# Redesigning a minibinder against a HIT family protein

The target is a HIT family protein from Alteromonadales.

Target sequence: MSDFKLHPRLEKDCYVLGDFPLCQVLMMDDHQYPWFILVPKREETELYQLHSCDLSQFWRESKWLSQALVDVFSPDKLNVASLGNVVPQLHVHHIARYETDPVWPAPIWGQRPSLDYPMAEAEARLDLIRDKLSERLESVPSNSELEL

Starting binder sequence: MSERARERAAQEVQLAELLQRLAALRRQLADAESSGSGSPAEIRRIRWKIQTAINMIRKVRRYLAQ

In silico complex, binder last:
Amino acid sequence: MSDFKLHPRLEKDCYVLGDFPLCQVLMMDDHQYPWFILVPKREETELYQLHSCDLSQFWRESKWLSQALVDVFSPDKLNVASLGNVVPQLHVHHIARYETDPVWPAPIWGQRPSLDYPMAEAEARLDLIRDKLSERLESVPSNSELEL
Amino acid sequence: MSERARERAAQEVQLAELLQRLAALRRQLADAESSGSGSPAEIRRIRWKIQTAINMIRKVRRYLAQ
């Protein structure tokens, strides 16, 4: 088991969708946007700091996630961004954007307060994306992830 | 009843429902595992649903602890 620990702010603000071989996959708890995050299970805080194989694997996993988002959401654009000013743990946003979303064409940061999912809607969206990624996601959460 | 009190009461109901759902999912997992014939895909799906339920329970408990 790695020593990886998700930053408390990401744990609070997101649902865990699952794990790829390198990244933990999260869904941001903001119903206004289909907003997903890859968190490499590494101590590096910037993408350029990742070792070559990890960097290559990161972009493979980003491609897997991006294709699933395109298939499910049919967005006008994907926004892929690494910011890190608030949460320094390396995490890369993948956001399905529509020309009709509330703040197009602006980046979504700093525009509107978040709008939590109704829990049934969050569960349905997580299940939908997990189905699209079923051949890529690791088989099971750890037993510690399944305990309260 | 104030809006905050109504919201807290709704969260307490949600918590009870989530705990009941978690118990049902754990029973489903045990059944699939004990038969030895539960498909790997079915077991994986149940485990993900348990993870989601736990996420949601933790979020509700954090809200109620404020």

All structures here are predicted, and every binding outcome is computed from them rather than measured.

## Round 1

Binder R44 touches target S139, N55 lies against target Y15 and hydrogen-bonds to the V16 backbone, and R58 bonds to the target's E147 backbone. Which is predicted to bind more tightly, R44V+N55L+R58V or the parent sequence, meaning the best design so far?

Result: The parent sequence, by far. The variant cannot be placed reliably on the target, possibly because valine and leucine side chains cannot supply those hydrogen bonds.

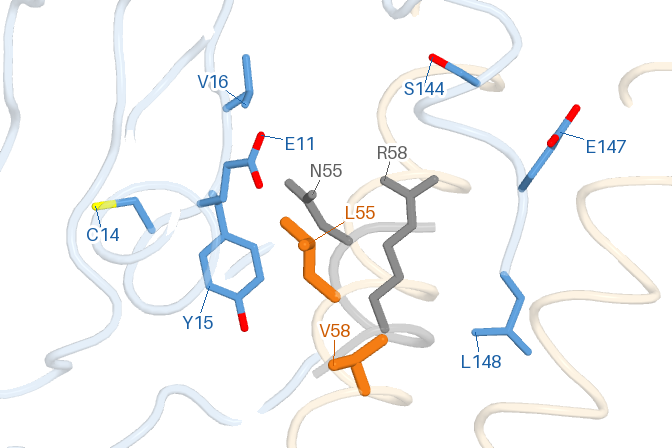
N55L+R58V near target Y15, V16 and E147, with old side chains gray, new ones orange and target residues blue. These views use one predicted model apiece and draw its polar contacts as dashes; only those that persist from model to model count as bonds in the text.

## Round 2

Binder L22 touches target L148, W48 rests against target R130, L137 and P141, and T52 hydrogen-bonds to R130. What is the expected binding outcome of L22Y+W48M+T52I?

Result: Likely severely impaired, so the parent sequence stays. No dependable bound structure emerges. Losing both a broad ring and a hydroxyl beside target R130 may contribute.

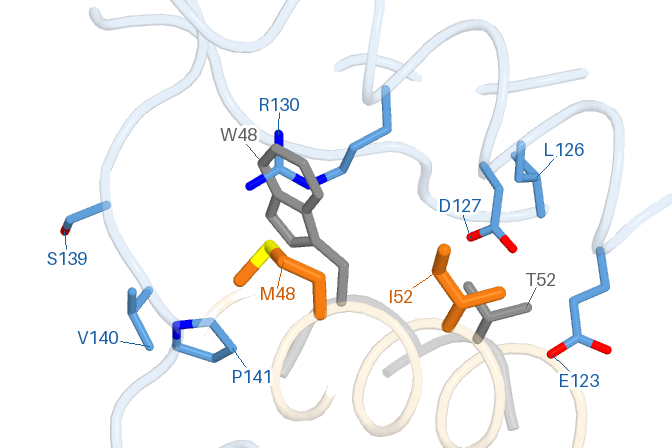
W48M+T52I near target R130 and P141.

## Round 3

Binder R26 hydrogen-bonds to the target's L146 backbone, T52 bonds to target R130, and M56 sits among target Y15, M119 and E123. How does R26H+T52D+M56F fare?

Result: It is predicted to fare better and becomes the parent sequence. Binder D52 forms a salt bridge with R130, despite the target's acidic E123 and D127 nearby. F56 keeps methionine's partners, perhaps filling the space more snugly. Either could outweigh the losses: H26 has no stable contact, W48 leaves target P141, and R58 releases the target's E147 backbone.

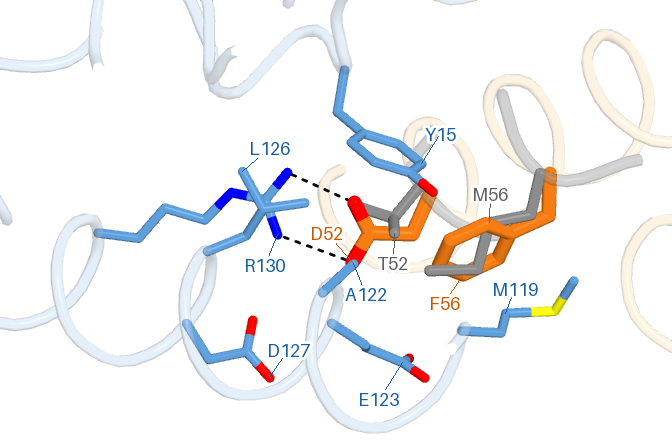
T52D+M56F near target Y15, M119, E123 and R130.

## Round 4

Binder R44 now bonds to the target backbone at S134 and L137, and D52 pairs with target R130. R58 pairs with target E11 and bonds to N143 and the E145 backbone. Would R44Y+D52T+R58Y disrupt binding?

Result: Yes, predicted binding falls sharply, and the variant is dropped. Y44 touches target S139, T52 touches target E123 and hydrogen-bonds to R130, and Y58 finds no lasting partner. The lost salt bridges are a plausible cost.

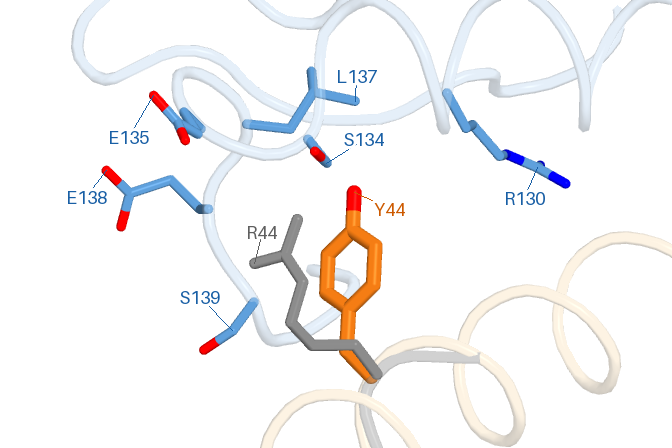
R44Y near target S134, L137 and S139.

## Round 5

Binder W48 contacts target R130 and L137, I57 touches target L146, and R58 engages target E11, N143 and E145. Which should bind more tightly, W48Y+I57F+R58Y or the parent sequence?

Result: The prediction favors the parent sequence. Y48 meets target G18, R130 and P141 and bonds to the E138 backbone, while F57 and Y58 both lean on target L148. These contacts may not repay the loss of R58's polar network.

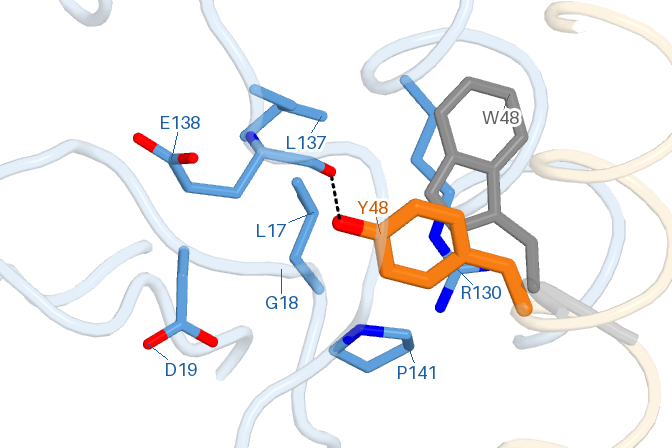
W48Y near target G18, R130, E138 and P141.

## Round 6

Binder R47 touches target V140, I54 lies along target S144, E145 and L146, and F56 meets target Y15, M119 and E123. What outcome is expected for R47K+I54W+F56Y?

Result: Binding is likely much impaired, and nothing carries forward. K47 touches target V140 and P141, W54 touches only target E147, and Y56 hydrogen-bonds to Y15 and the M119 backbone but leaves E123. Tryptophan may be too bulky to lie along the target's C-terminal tail.

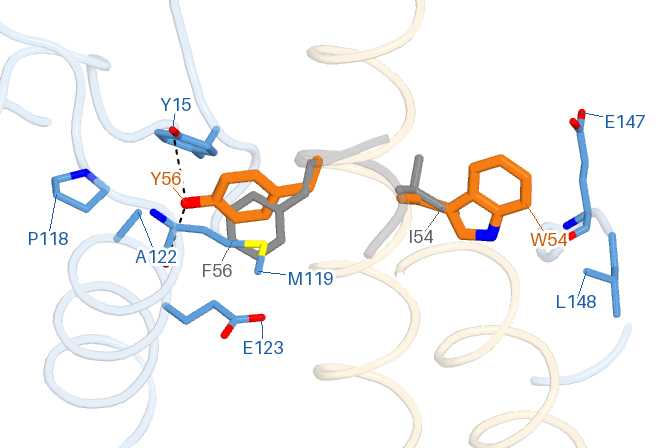
I54W+F56Y near target Y15, M119 and E147.

## Round 7

Binder F56 sits against target Y15, M119 and E123, while K59 forms salt bridges with target D29 and D116. How does F56L+K59R fare?

Result: It fares far worse in the prediction and is discarded. L56 keeps the same neighbors. R59 retains D29, touches Y15 and bonds to the target's K12 and C14 backbone, but the D116 bridge disappears, as does binder R58's bridge to target E11. Leucine may also cover its patch less fully than a ring does.

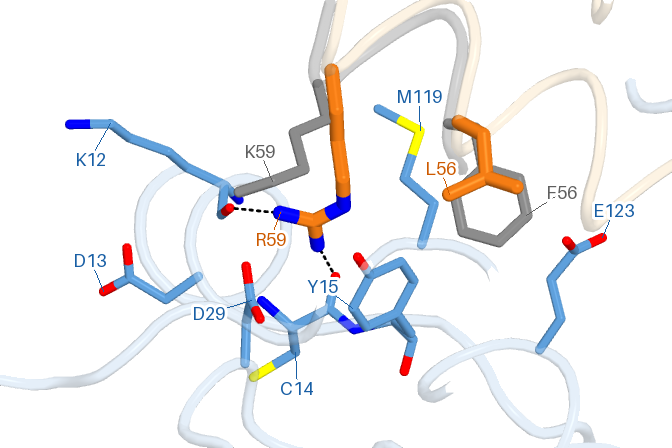
F56L+K59R near target K12, Y15, D29 and M119.

## Round 8

Binder R44 bonds to the target's S134 and L137 backbone, Q51 touches target V16, and F56 covers target Y15, M119 and E123. Would R44L+Q51S+F56I disrupt binding?

Result: Yes, severe disruption is predicted, so the parent sequence stands. The modelled complex is too uncertain to assign contacts. All three side chains shrink, which could leave the interface underfilled.

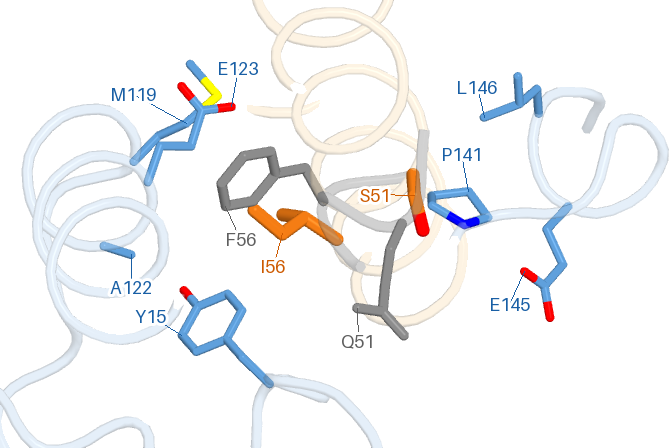
Q51S+F56I near target Y15, M119 and P141.

## Round 9

Binder R21 grazes target E123, Q51 rests on target V16, and R61 bonds to the target's E147 backbone. Which is expected to bind more tightly, R21Y+Q51G+R61N or the parent sequence?

Result: The parent sequence, by a wide margin. Y21 hydrogen-bonds to E123, but G51 only brushes target E145 and N61 has no consistent partner. Glycine probably leaves a gap and may destabilize the binder's second helix.

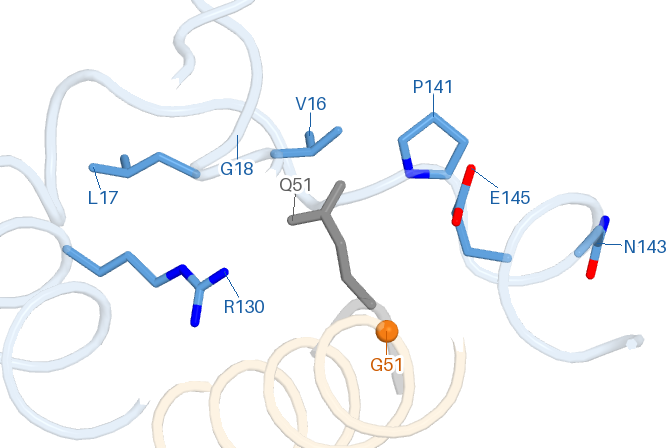
Q51G near target V16, P141 and E145.

## Round 10

Binder Q51 touches target V16, D52 pairs with target R130, and F56 contacts target Y15, M119 and E123. What is the expected outcome of Q51T+D52Y+F56L?

Result: Binding is likely greatly impaired, and the variant is set aside. Its position on the target is unreliable, so contacts offer no explanation. Chemically, tyrosine cannot replace aspartate's charge, and branched threonine suits helices less well than glutamine.

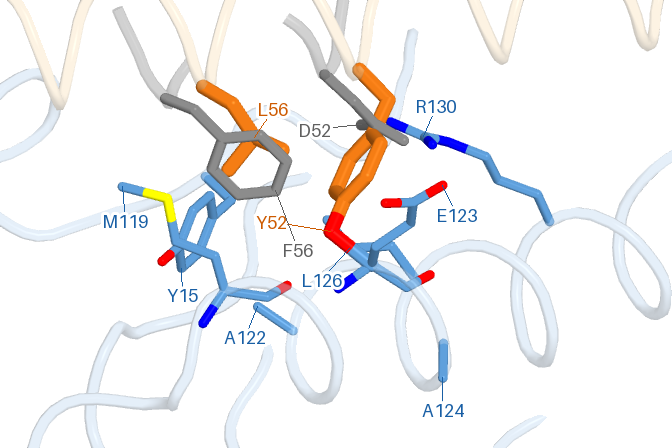
D52Y+F56L near target Y15, E123 and R130.

## Round 11

Binder E12, on the first helix, has no regular target partner. I54 lies along target S144, E145 and L146, and N55 touches target Y15 and bonds to the V16 backbone. How does E12Q+I54V+N55Q fare?

Result: It is computed to fare better and becomes the parent sequence. V54 contacts target L146, E147 and L148, and binder R58 regains its E147 backbone bond. Q55 keeps asparagine's interactions and also nestles against V16, while Q12 remains unengaged. Smaller valine may let the target's tail settle, and longer glutamine may fit its strand better, but neither effect is isolated.

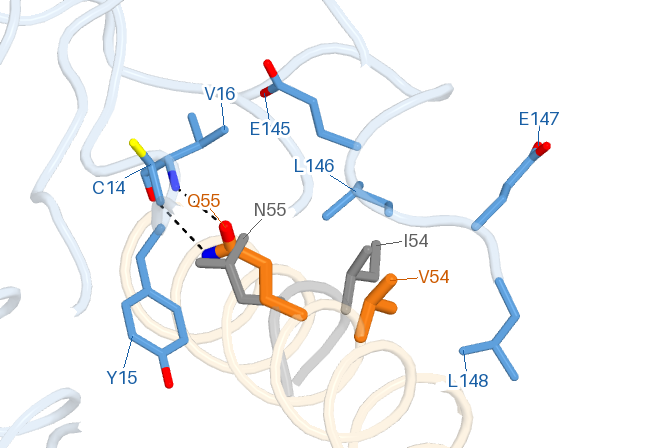
I54V+N55Q near target Y15, V16, L146 and L148.

## Round 12

Binder Q51 now bonds to the target's V16 backbone and touches P141 and E145, whereas binder A53 makes no persistent contact. Would Q51F+A53V disrupt binding?

Result: No, it enhances predicted binding, and both substitutions join the parent sequence. F51 gives up the hydrogen bond and sits among V16, P141 and E145. Binder H26 and R47 gain bonds to the target's L146 backbone and N143, respectively. A ring plausibly suits the nonpolar valine and proline, although V53, still without a partner, could help indirectly.

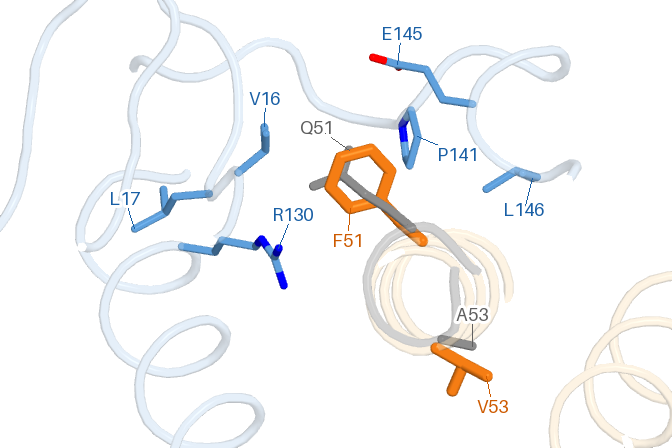
Q51F+A53V near target V16, P141 and E145.

## Round 13

Binder Q55 contacts target Y15 and V16 and bonds to the V16 backbone, while R62 touches target K12. Which should bind more tightly, Q55Y+R62N or the parent sequence?

Result: The parent sequence is predicted to bind more tightly. Y55 still touches Y15 but bonds to the target's K12 and C14 backbone instead, and binder K59 loses its own K12 bond. N62 disengages. Tyrosine may reach too far, abandoning V16 and competing with K59.

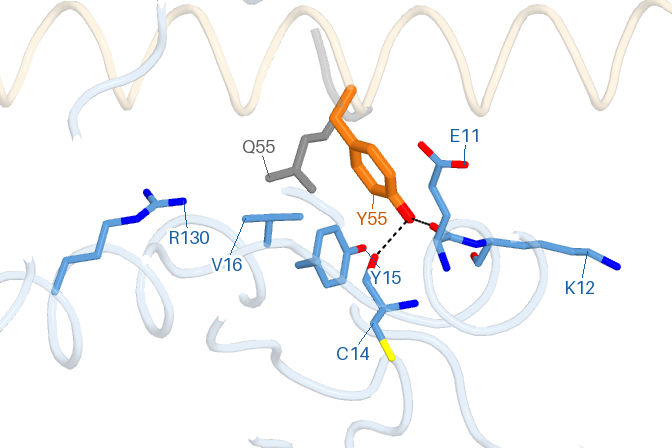
Q55Y near target K12, C14, Y15 and V16.

## Round 14

Binder Q14 touches target M119, and F56 meets target Y15, M119 and E123. K59 lies against Y15 and bonds to the target's K12 and C14 backbone. What outcome is expected for Q14I+F56W+K59E?

Result: Binding is likely heavily impaired, so the parent sequence remains. I14 only skims M119, W56 lacks the E123 contact, E59 has no stable partner, and binder Q55 loses its bond to target V16. The charge reversal probably contributes, since glutamate cannot donate hydrogen bonds to backbone carbonyls.

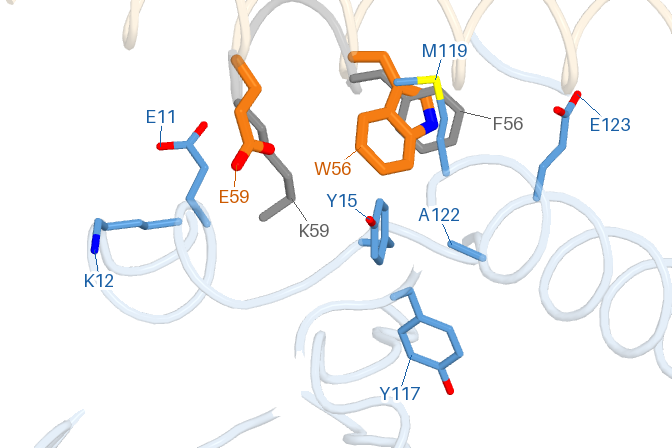
F56W+K59E near target K12, Y15 and M119.

## Round 15

Binder L19 and R61 each graze target L148, and F56 contacts target Y15, M119 and E123. How does L19K+F56W+R61H fare?

Result: It is predicted to fare worse and is not kept. K19 and H61 make no lasting contact, and W56 again touches Y15 and M119 without E123. Binder Q14 and V54 lose target M119 and L146, respectively, suggesting that the larger ring may shift the fit.

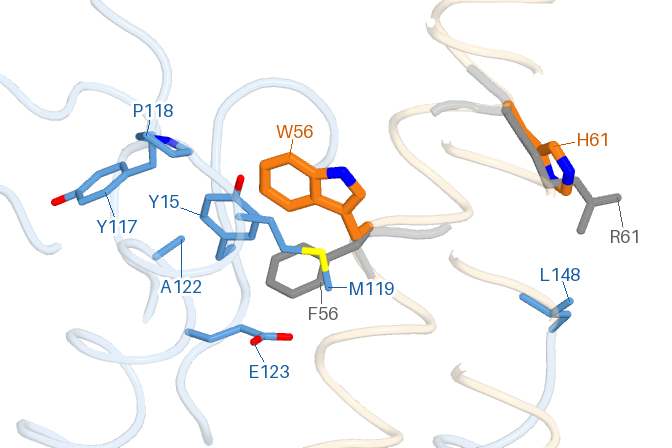
F56W+R61H near target Y15, M119 and L148.

## Round 16

Binder W48 contacts target R130, V140 and P141 and bonds to the S139 backbone. D52 pairs with R130, and F56 meets target Y15, M119 and E123. Would W48L+D52T+F56Y disrupt binding?

Result: Yes, modelled binding weakens, leaving the parent sequence unchanged. L48 retains only R130 and P141, and T52 trades the salt bridge for a hydrogen bond. Y56 adds target P118 and an M119 backbone bond but leaves E123, while binder Q14 and L18 lose M119. A looser hold around both R130 and M119 could explain the decline.

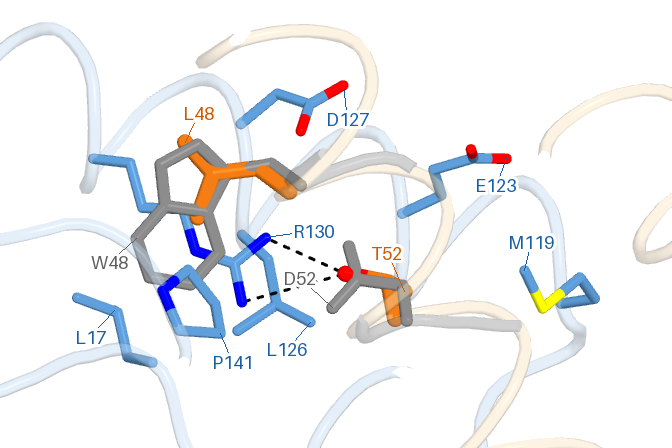
W48L+D52T near target E123, R130 and P141.

## Round 17

Binder F56 rests among target Y15, M119 and E123, and V60 just reaches M119. Which is predicted to bind more tightly, F56Y+V60Q or the parent sequence?

Result: The parent sequence. Y56 keeps Y15 and M119 but not E123, and Q60 finds no regular partner. Binder Q14 and V54 lose target M119 and L146, respectively. Added polar groups may sit poorly on this largely nonpolar patch.

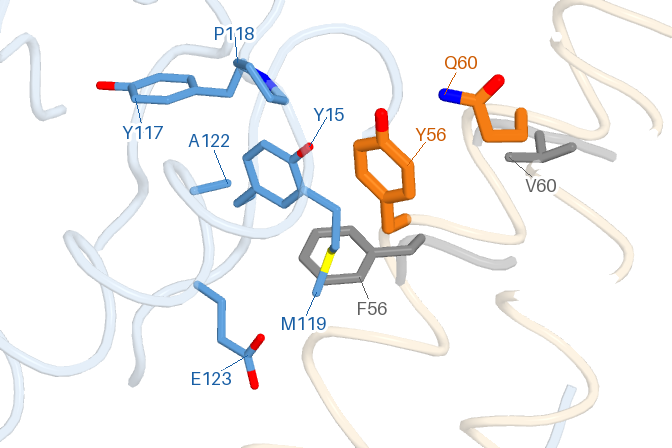
F56Y+V60Q near target Y15, M119 and E123.

## What the target wants from a binder

The best design comes from round 12 and is predicted to bind far better than the start. It carries E12Q+R26H+Q51F+T52D+A53V+I54V+N55Q+M56F.

Final binder sequence: MSERARERAAQQVQLAELLQRLAALHRQLADAESSGSGSPAEIRRIRWKIFDVVQFIRKVRRYLAQ

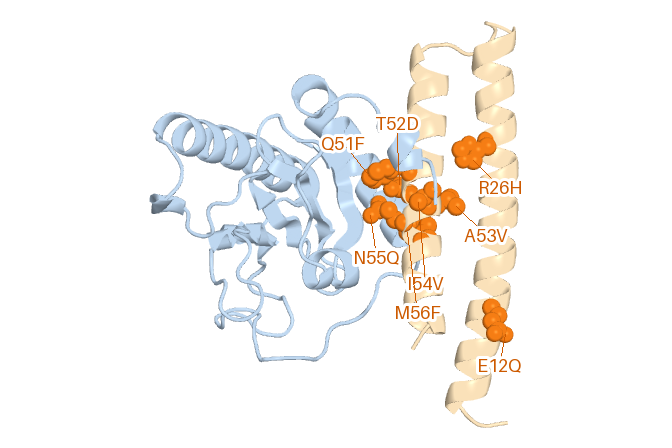
The final complex, with the target pale blue, the binder pale orange and side chains that differ from the start as orange spheres.

The binder's second helix carries most of the modelled interface, supported from the first by Q14 and L18 on target M119, R21 on target E123, and L22 and H26 on the target's tail. Because substitutions always come in groups, individual preferences are inferences.

The predictions favor aromatic rings at three binder positions: W48 against target R130, V140 and P141, F51 against target V16, P141 and E145, and F56 against target Y15, M119 and E123. Along the target's tail they favor compact V54, flanked by nonpolar I50 and I57.

They also favor specific polar partners: acidic D52 for target R130, and hydrogen-bond donors for the target's backbone, with binder R47 reaching P141, Q55 reaching V16, R58 reaching E147, and K59 reaching K12 and C14.

The predictions disfavor variants that shrink binder position 48 or 51, put tryptophan at 54, remove the charge at 52 or 58, reverse it at 59, or place leucine or tyrosine at 55. Every variant that replaces F56, whether with leucine, isoleucine, tyrosine or tryptophan, is predicted to bind less well, even when it gains hydrogen bonds.